Researcher: The nanobody covers a largely helical surface of bacterial large ribosomal subunit protein uL29, where hydrophobic side chains lie among charged and polar ones.

The target sequence is: MKATELTELSQEELAQKLEDLRQELFNLKFQHSTGQLENPMRVKQTKKDIARVLTFINQRQAQAL

The starting binder is: QVQLQESGGGLVQPGGSLRLSCAASGFIFSDALFSWVRQAPGEGREWVSGIDIGFDVPDYADSVKGRFTIARDNVKNTLYLLMDSLKSDDTAVYYCAKLTIYVVGGRARAATSWGQGTQVTVSS

Modelled complex:
């Protein structure tokens, strides 16, 4: 996920994207715990995407104060 | 009602360390987004670090990466900011903030709660 894709999003759109990524991570972690996940790097990549979205959310909250 | 109380600030020398605490009450700690935000004298607010508690996903501003660590204790409902290798430009009031993301009518919304802040002063 590119940072430039996130700079155009509103705070509410970022919140939605975060929730979508949280659901994806939950599903991947479940697949991993049951031995069904063939590529565990997907968990790592999803965590990186969450961290990036979280950065934009937090930066905008700090500015809005 | 969400309540956040920061503590652990103080005066330290450059190169020193501090641990800030944010005691949280009025909600379940395990599903929250938390952040630390600082404000230096005469300046705007600067985001420092954040964590998605439920997924244990931390993130840091470039200015503090490698020096600060965000951590938590779910038993005590407490968020921490471990600050190492402190510099004079880290001097600020540090605030803890909780972001709640929830869905109303199919749309995500956000609400923020703030603590009162704790002063960190890095001076020789």
């Amino acid at each position: 996920m590119k940072a430039t894709e996130l700079t155009e999003l509103s705070q509410e759109e970022l919140a939605q994207k975060l929730e979508d990524l949280r659901q994806e991570l939950f599903n991947l972690k479940f697949q991993h715990s049951t031995g069904q996940l063939e590529n565990p790097m997907r968990v790592k990549q999803t965590k990186k995407d969450i961290a990036r979205v979280l950065t934009f959310i937090n930066q905008r909250q700090a500015q809005a104060l | 009602q969400v309540q956040l109380q920061e503590s652990g600030g103080g005066l330290v020398q450059p190169g020193g360390s501090l641990r800030l605490s944010c005691a949280a009450s009025g909600f379940i700690f395990s599903d929250a987004l938390f952040s630390w935000v600082r404000q230096a004298p005469g300046e705007g607010r600067e985001w420092v670090s954040g964590i998605d508690i439920g997924f244990d996903v931390p993130d840091y501003a470039d200015s503090v990466k490698g020096r600060f660590t965000i951590a938590r204790d779910n038993v005590k409902n407490t968020l921490y900011l471990l600050m190492d290798s402190l510099k004079s430009d880290d001097t600020a009031v540090y605030y803890c903030a909780k972001l709640t993301i929830y869905v109303v009518g199919g749309r995500a919304r956000a609400a923020t709660s703030w603590g009162q802040g704790t002063q960190v002063t890095v001076s020789s």

How do they meet?

Modeller: All structures and binding effects here are computed predictions, not experimental measurements. Numbering is sequential along each chain, with no antibody scheme. The binder's CDR1 lies against target R22, L54 and N58, while CDR2 spans target R22 to F26 and K47 to T55. CDR3 reaches target E12 to L18 and I57, and the framework covers target T55 to L65.

Researcher: Where does the variant with D52G, F55W and L99I stand relative to the start?

Modeller: Far behind in predicted binding, so the start stays. There, binder D52 forms a salt bridge with target R22, binder F55 rests on target R22, L25 and F26, and binder L99 meets target I57. The variant cannot be placed reliably. Losing the charge pair or enlarging the ring could be responsible, but the replacements cannot be judged separately.

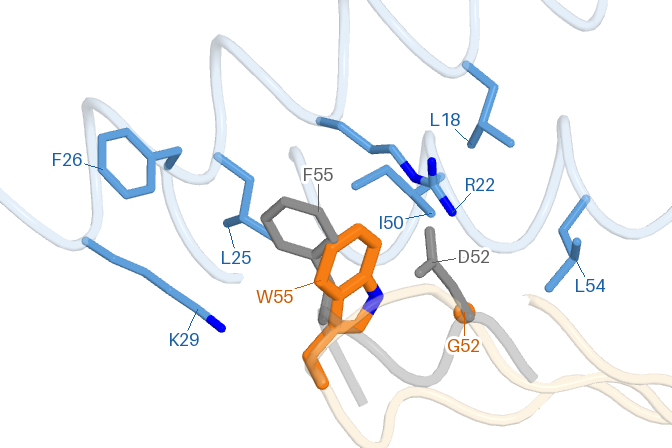
F55W and D52G, laid onto the earlier design's pose near target R22, L25 and F26, with old side chains gray, new ones orange and target residues blue. In every panel, a dashed line is a polar contact in that particular model; the text follows the consensus of the predictions, so the two can differ.

Researcher: Does V57I strengthen or weaken the complex?

Modeller: It is predicted to strengthen it greatly, and is carried forward. In CDR2, binder V57 touches target K47 and A51. Isoleucine keeps both and also reaches target I50, so its extra carbon probably fills hydrophobic space that valine leaves open.

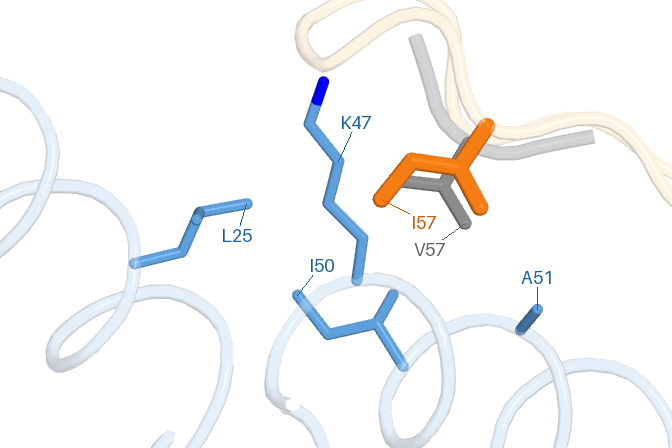
V57I beside target L25, K47, I50 and A51.

Researcher: Take V103F. True or false: it weakens binding?

Modeller: False, predicted binding is stronger, and F103 is kept. This CDR3 valine has no consistent contact, whereas phenylalanine lies against target E19, plausibly covering the carbon stretch of that side chain. Elsewhere, binder S35 gains a hydrogen bond to target N58, and binder R45 loses one to the backbone of target L65.

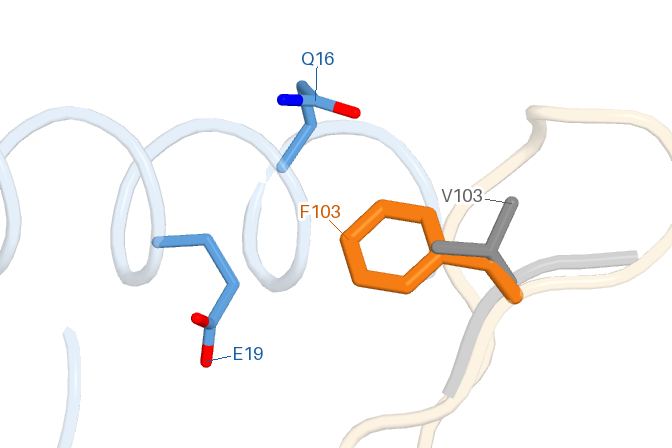
V103F beside target Q16 and E19.

Researcher: What is the binding consequence of F103T?

Modeller: Reduced binding is predicted, so F103 stays. Threonine loses the contact with target E19, probably because it is too short. The hydrogen bond from binder S35 to target N58 also goes, although binder D59 gains contact with target A51.

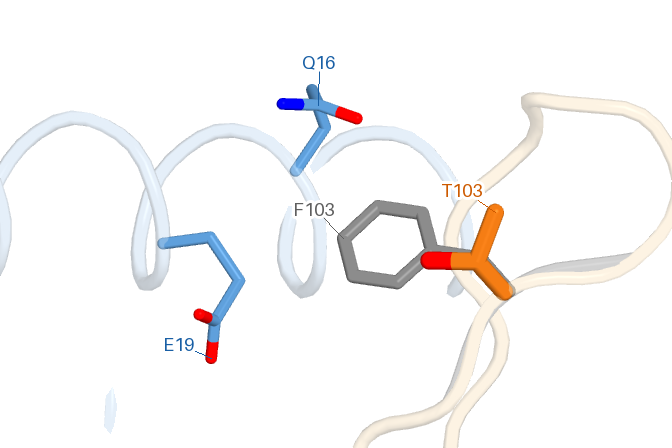
F103T beside target Q16 and E19.

Researcher: How does the I51W variant bind compared with the best design so far?

Modeller: Far more weakly, as modelled, and it is dropped. Either side chain at this CDR2 position only grazes target L54, so direct contacts do not explain the result. Binder S35 loses its hydrogen bond to target N58, and the bulky tryptophan may disturb the nanobody's own packing.

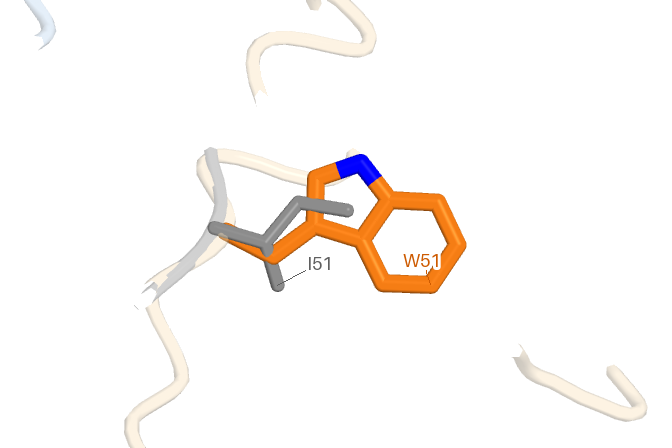
I51W, with no target residue near enough to be drawn.

Researcher: Do I57V, F103I and R109N together hurt or help?

Modeller: They hurt predicted binding badly, and none is kept. Binder V57 no longer reaches target I50, and binder I103 gives up target E19 for a faint touch on Q16. In CDR3, R109N removes a salt bridge with target E12. Binder I101 gains contact with target L18, while binder S35 loses its hydrogen bond. Any of these losses could contribute.

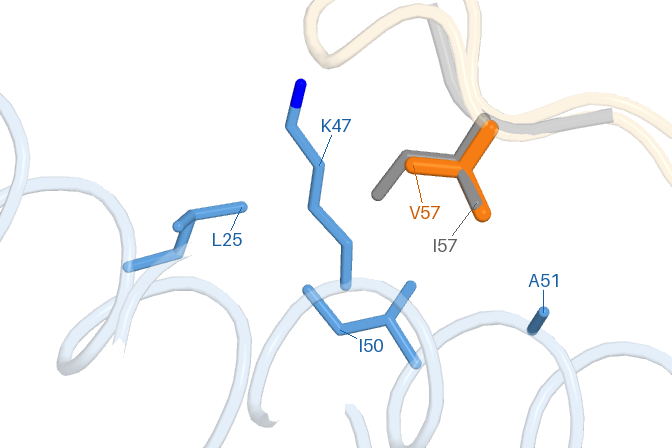
I57V beside target L25, K47, I50 and A51.

Researcher: Where does F103Y stand against the best design so far?

Modeller: About level in predicted binding, so F103 remains. Tyrosine only brushes target Q16 and E19, where phenylalanine sits firmly against E19. Since valine and threonine both fare worse than phenylalanine, a large aromatic ring seems to matter more than its exact contact.

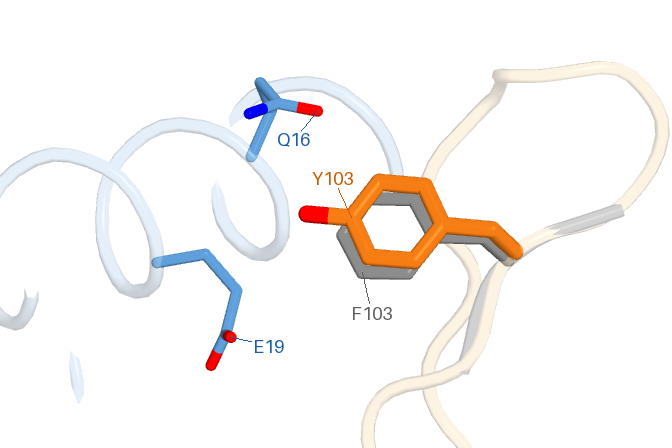
F103Y beside target Q16 and E19.

Researcher: Is the complex stronger or weaker with I101Y?

Modeller: Much weaker in the prediction, so I101 stays. This CDR3 isoleucine nestles against target A15 and E19, and with tyrosine no dependable binding arrangement emerges. The longer, rigid side chain may not fit so close to the helix.

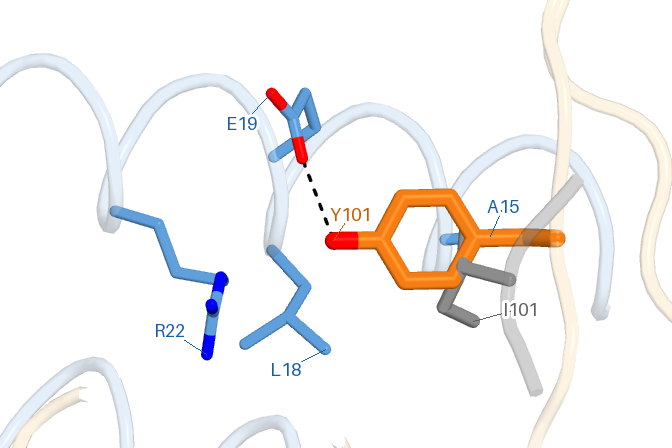
I101Y beside target A15, L18, E19 and R22.

Researcher: Take F55I, P58L and F103N. True or false: they weaken binding?

Modeller: True, predicted binding falls sharply, and they are discarded. Binder F55 lies across target R22, L25, F26 and K29, whereas isoleucine meets only target L25 and I50. Binder L58 loses proline's marginal contact with target A51, and binder N103 loses target E19, though binder I101 gains target L18. Removing both rings plausibly costs packing, and replacing proline may also loosen CDR2.

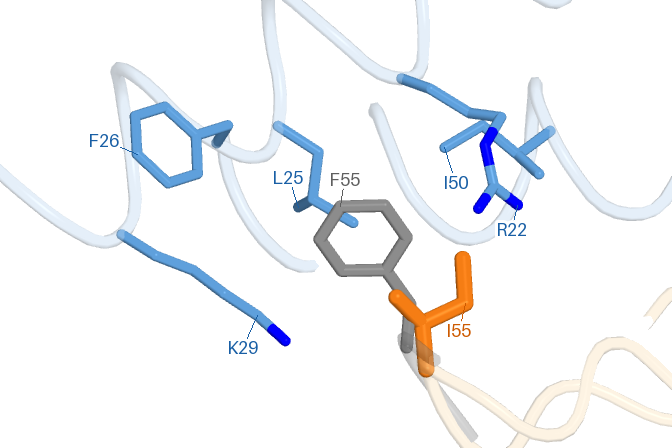
F55I beside target R22, L25, F26, K29 and I50.

Researcher: How would you summarise the effect of D31Y, I101T and A111D?

Modeller: Greatly reduced binding is expected, so none is retained. Beforehand, binder D31 in CDR1 skims target R22, binder A111 in CDR3 skims target Q61, and binder I101 rests on target A15 and E19. The variant has no trustworthy placement. A smaller, polar residue at 101 could weaken packing, but the other replacements alter charge and bulk too.

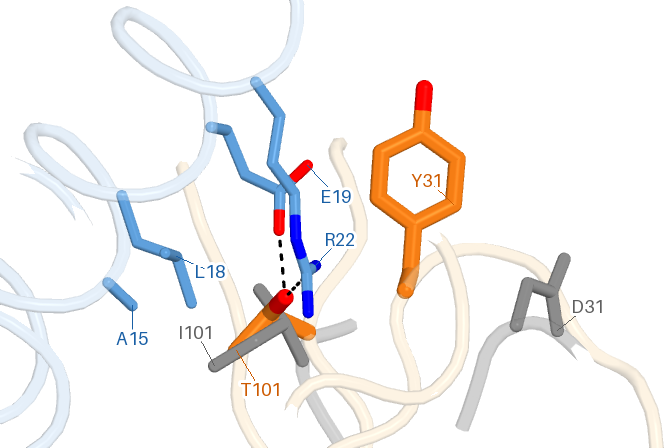
I101T and D31Y beside target A15, L18, E19 and R22.

Researcher: How does the variant with D31N, D52A and T112A compare with the best design so far?

Modeller: It is modelled to bind far more weakly and is set aside. Its position on the target is uncertain. Alanine cannot make binder D52's salt bridge with target R22, and D31N removes another negative charge near that arginine. T112A shortens a CDR3 residue that contacts target Q61. Both variants lacking D52 fare poorly, which suggests the bridge matters without isolating it.

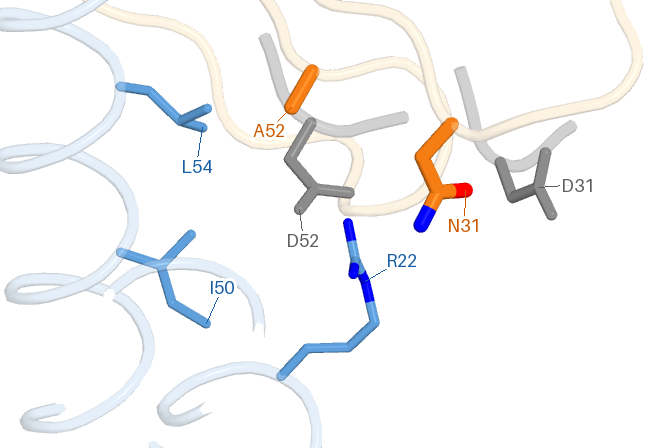
D52A and D31N beside target R22, I50 and L54.

Researcher: Do F34M, R107I and A111V hurt or help?

Modeller: They help predicted binding, and all are carried forward. The contacts do not show why. In CDR1, F34M loses a glancing contact with target N58. In CDR3, R107I trades a salt bridge with target E12 for a light touch, and binder V111 grazes target Q61 just as alanine does. Binder S35 also loses its hydrogen bond to target N58. The loops might be better supported internally, but no single replacement can take the credit.

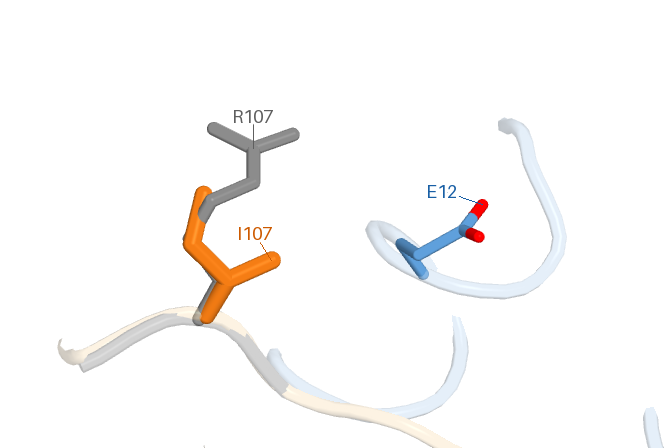
R107I beside target E12.

Researcher: Where does L33V stand relative to that design?

Modeller: Far behind in computed binding, so L33 stays. Both side chains at this CDR1 position contact target L54, leaving the size of the drop unexplained. Valine is shorter and branches nearer the backbone, so it may fill the space less snugly.

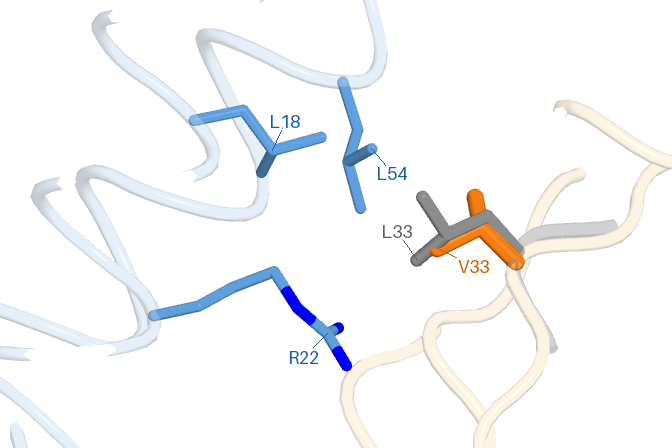
L33V beside target L18, R22 and L54.

Researcher: Does L99I on its own strengthen or weaken the complex?

Modeller: It weakens the modelled complex and is not kept. Binder L99 in CDR3 leans on target I57. Isoleucine keeps that contact and adds target N58, and binder S35 regains its hydrogen bond to that asparagine. Added contacts therefore need not mean a better design, and leucine's shape may simply fit with less strain.

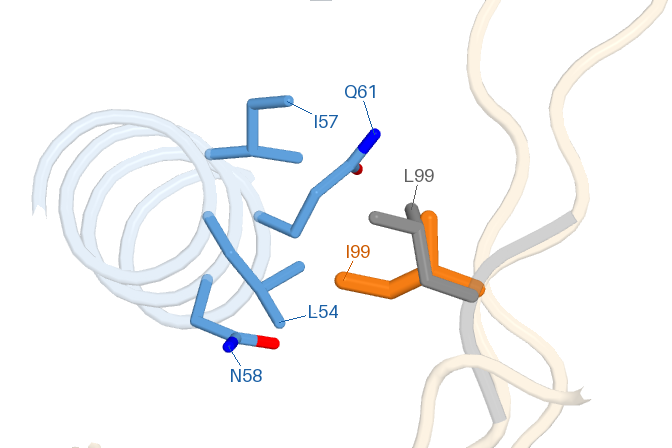
L99I beside target L54, I57, N58 and Q61.

Researcher: Take S35G, F103I and T112V. True or false: they weaken binding?

Modeller: True, by a large predicted margin, so the best design so far stands. In it, binder S35 lightly touches target N58, binder F103 covers target E19, and binder T112 lies against target Q61 and hydrogen bonds to it. The variant finds no reliable placement. Valine lacks threonine's hydroxyl, isoleucine lacks the ring, and glycine adds flexibility, so the cause may be shared.

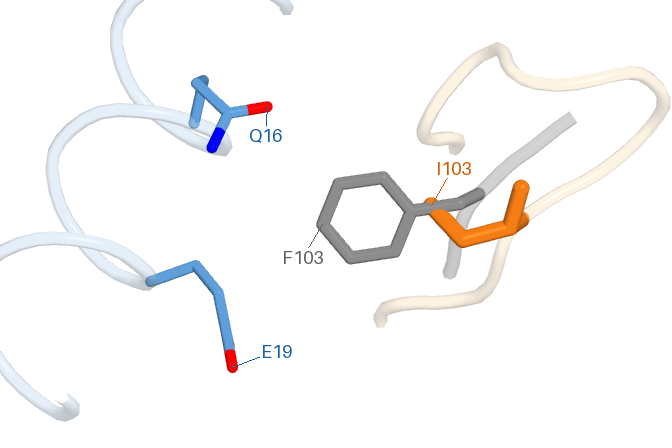
F103I, laid onto the earlier design's pose near target Q16 and E19.

Researcher: What do L33W, I57W and A110Q mean for binding?

Modeller: Much reduced binding is predicted, and none is adopted. Before the change, binder L33 meets target L54, binder I57 fits against target K47, I50 and A51, and the backbone of A110 in CDR3 hydrogen bonds to target Q61. The new contacts cannot be assigned with confidence. The tryptophans may overcrowd sites suited to smaller side chains, though glutamine could contribute.

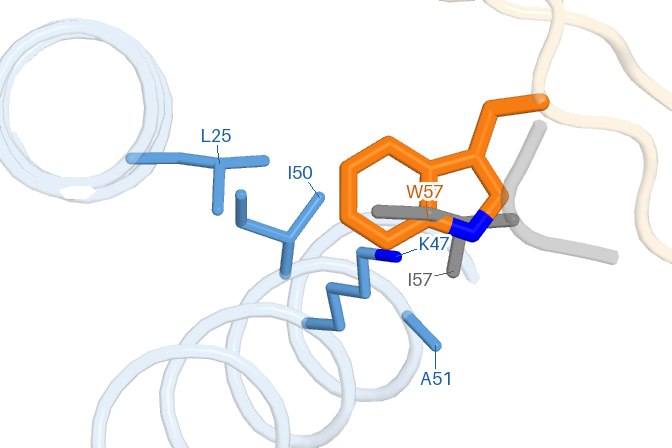
I57W beside target L25, K47, I50 and A51.

Researcher: Which design is best overall?

Modeller: The one carrying F34M, V57I, V103F, R107I and A111V. Its predicted binding is far better than the start's, and its interface is modelled with confidence.

Its sequence is: QVQLQESGGGLVQPGGSLRLSCAASGFIFSDALMSWVRQAPGEGREWVSGIDIGFDIPDYADSVKGRFTIARDNVKNTLYLLMDSLKSDDTAVYYCAKLTIYFVGGIARAVTSWGQGTQVTVSS

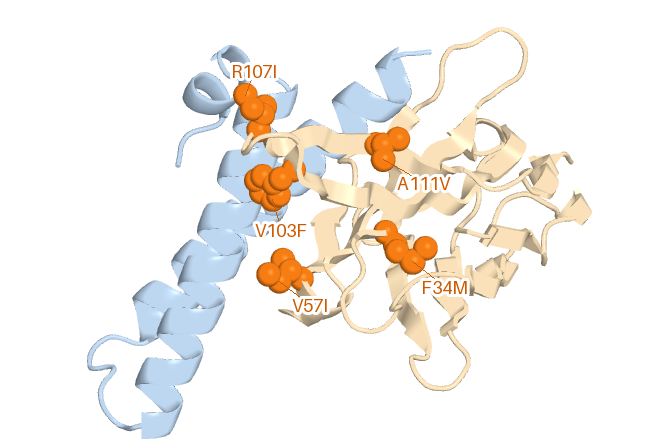
The whole final complex, with the target pale blue, the binder pale orange and side chains that differ from the start as orange spheres.

Researcher: What does this target want from a binder?

Modeller: The predictions favor closely fitted hydrophobic side chains along its helices. Single replacements give the clearest evidence: isoleucine at binder 57 against target K47, I50 and A51, and phenylalanine or tyrosine at binder 103 near target E19. They also support leucine at binder 33 against target L54, leucine at binder 99 against target I57, and isoleucine at binder 101 against target A15.

Combined replacements suggest, less firmly, keeping binder F55 across target R22, L25, F26 and K29, the negative charge of binder D52 beside target R22, and binder T112 at target Q61. Binder R109 pairs with target E12, while the bridge from binder 107 appears dispensable. Framework V37, R45, W47 and W114 cover the target's C-terminal stretch, and binder D59 hydrogen bonds to target T55, but no variant probes these.

The predictions disfavor tryptophan at binder 51, tyrosine at 101, small side chains at 103, and valine at 33 or 57. Even exchanging leucine for isoleucine at binder 99 costs predicted binding, so shape appears to count as well as hydrophobicity.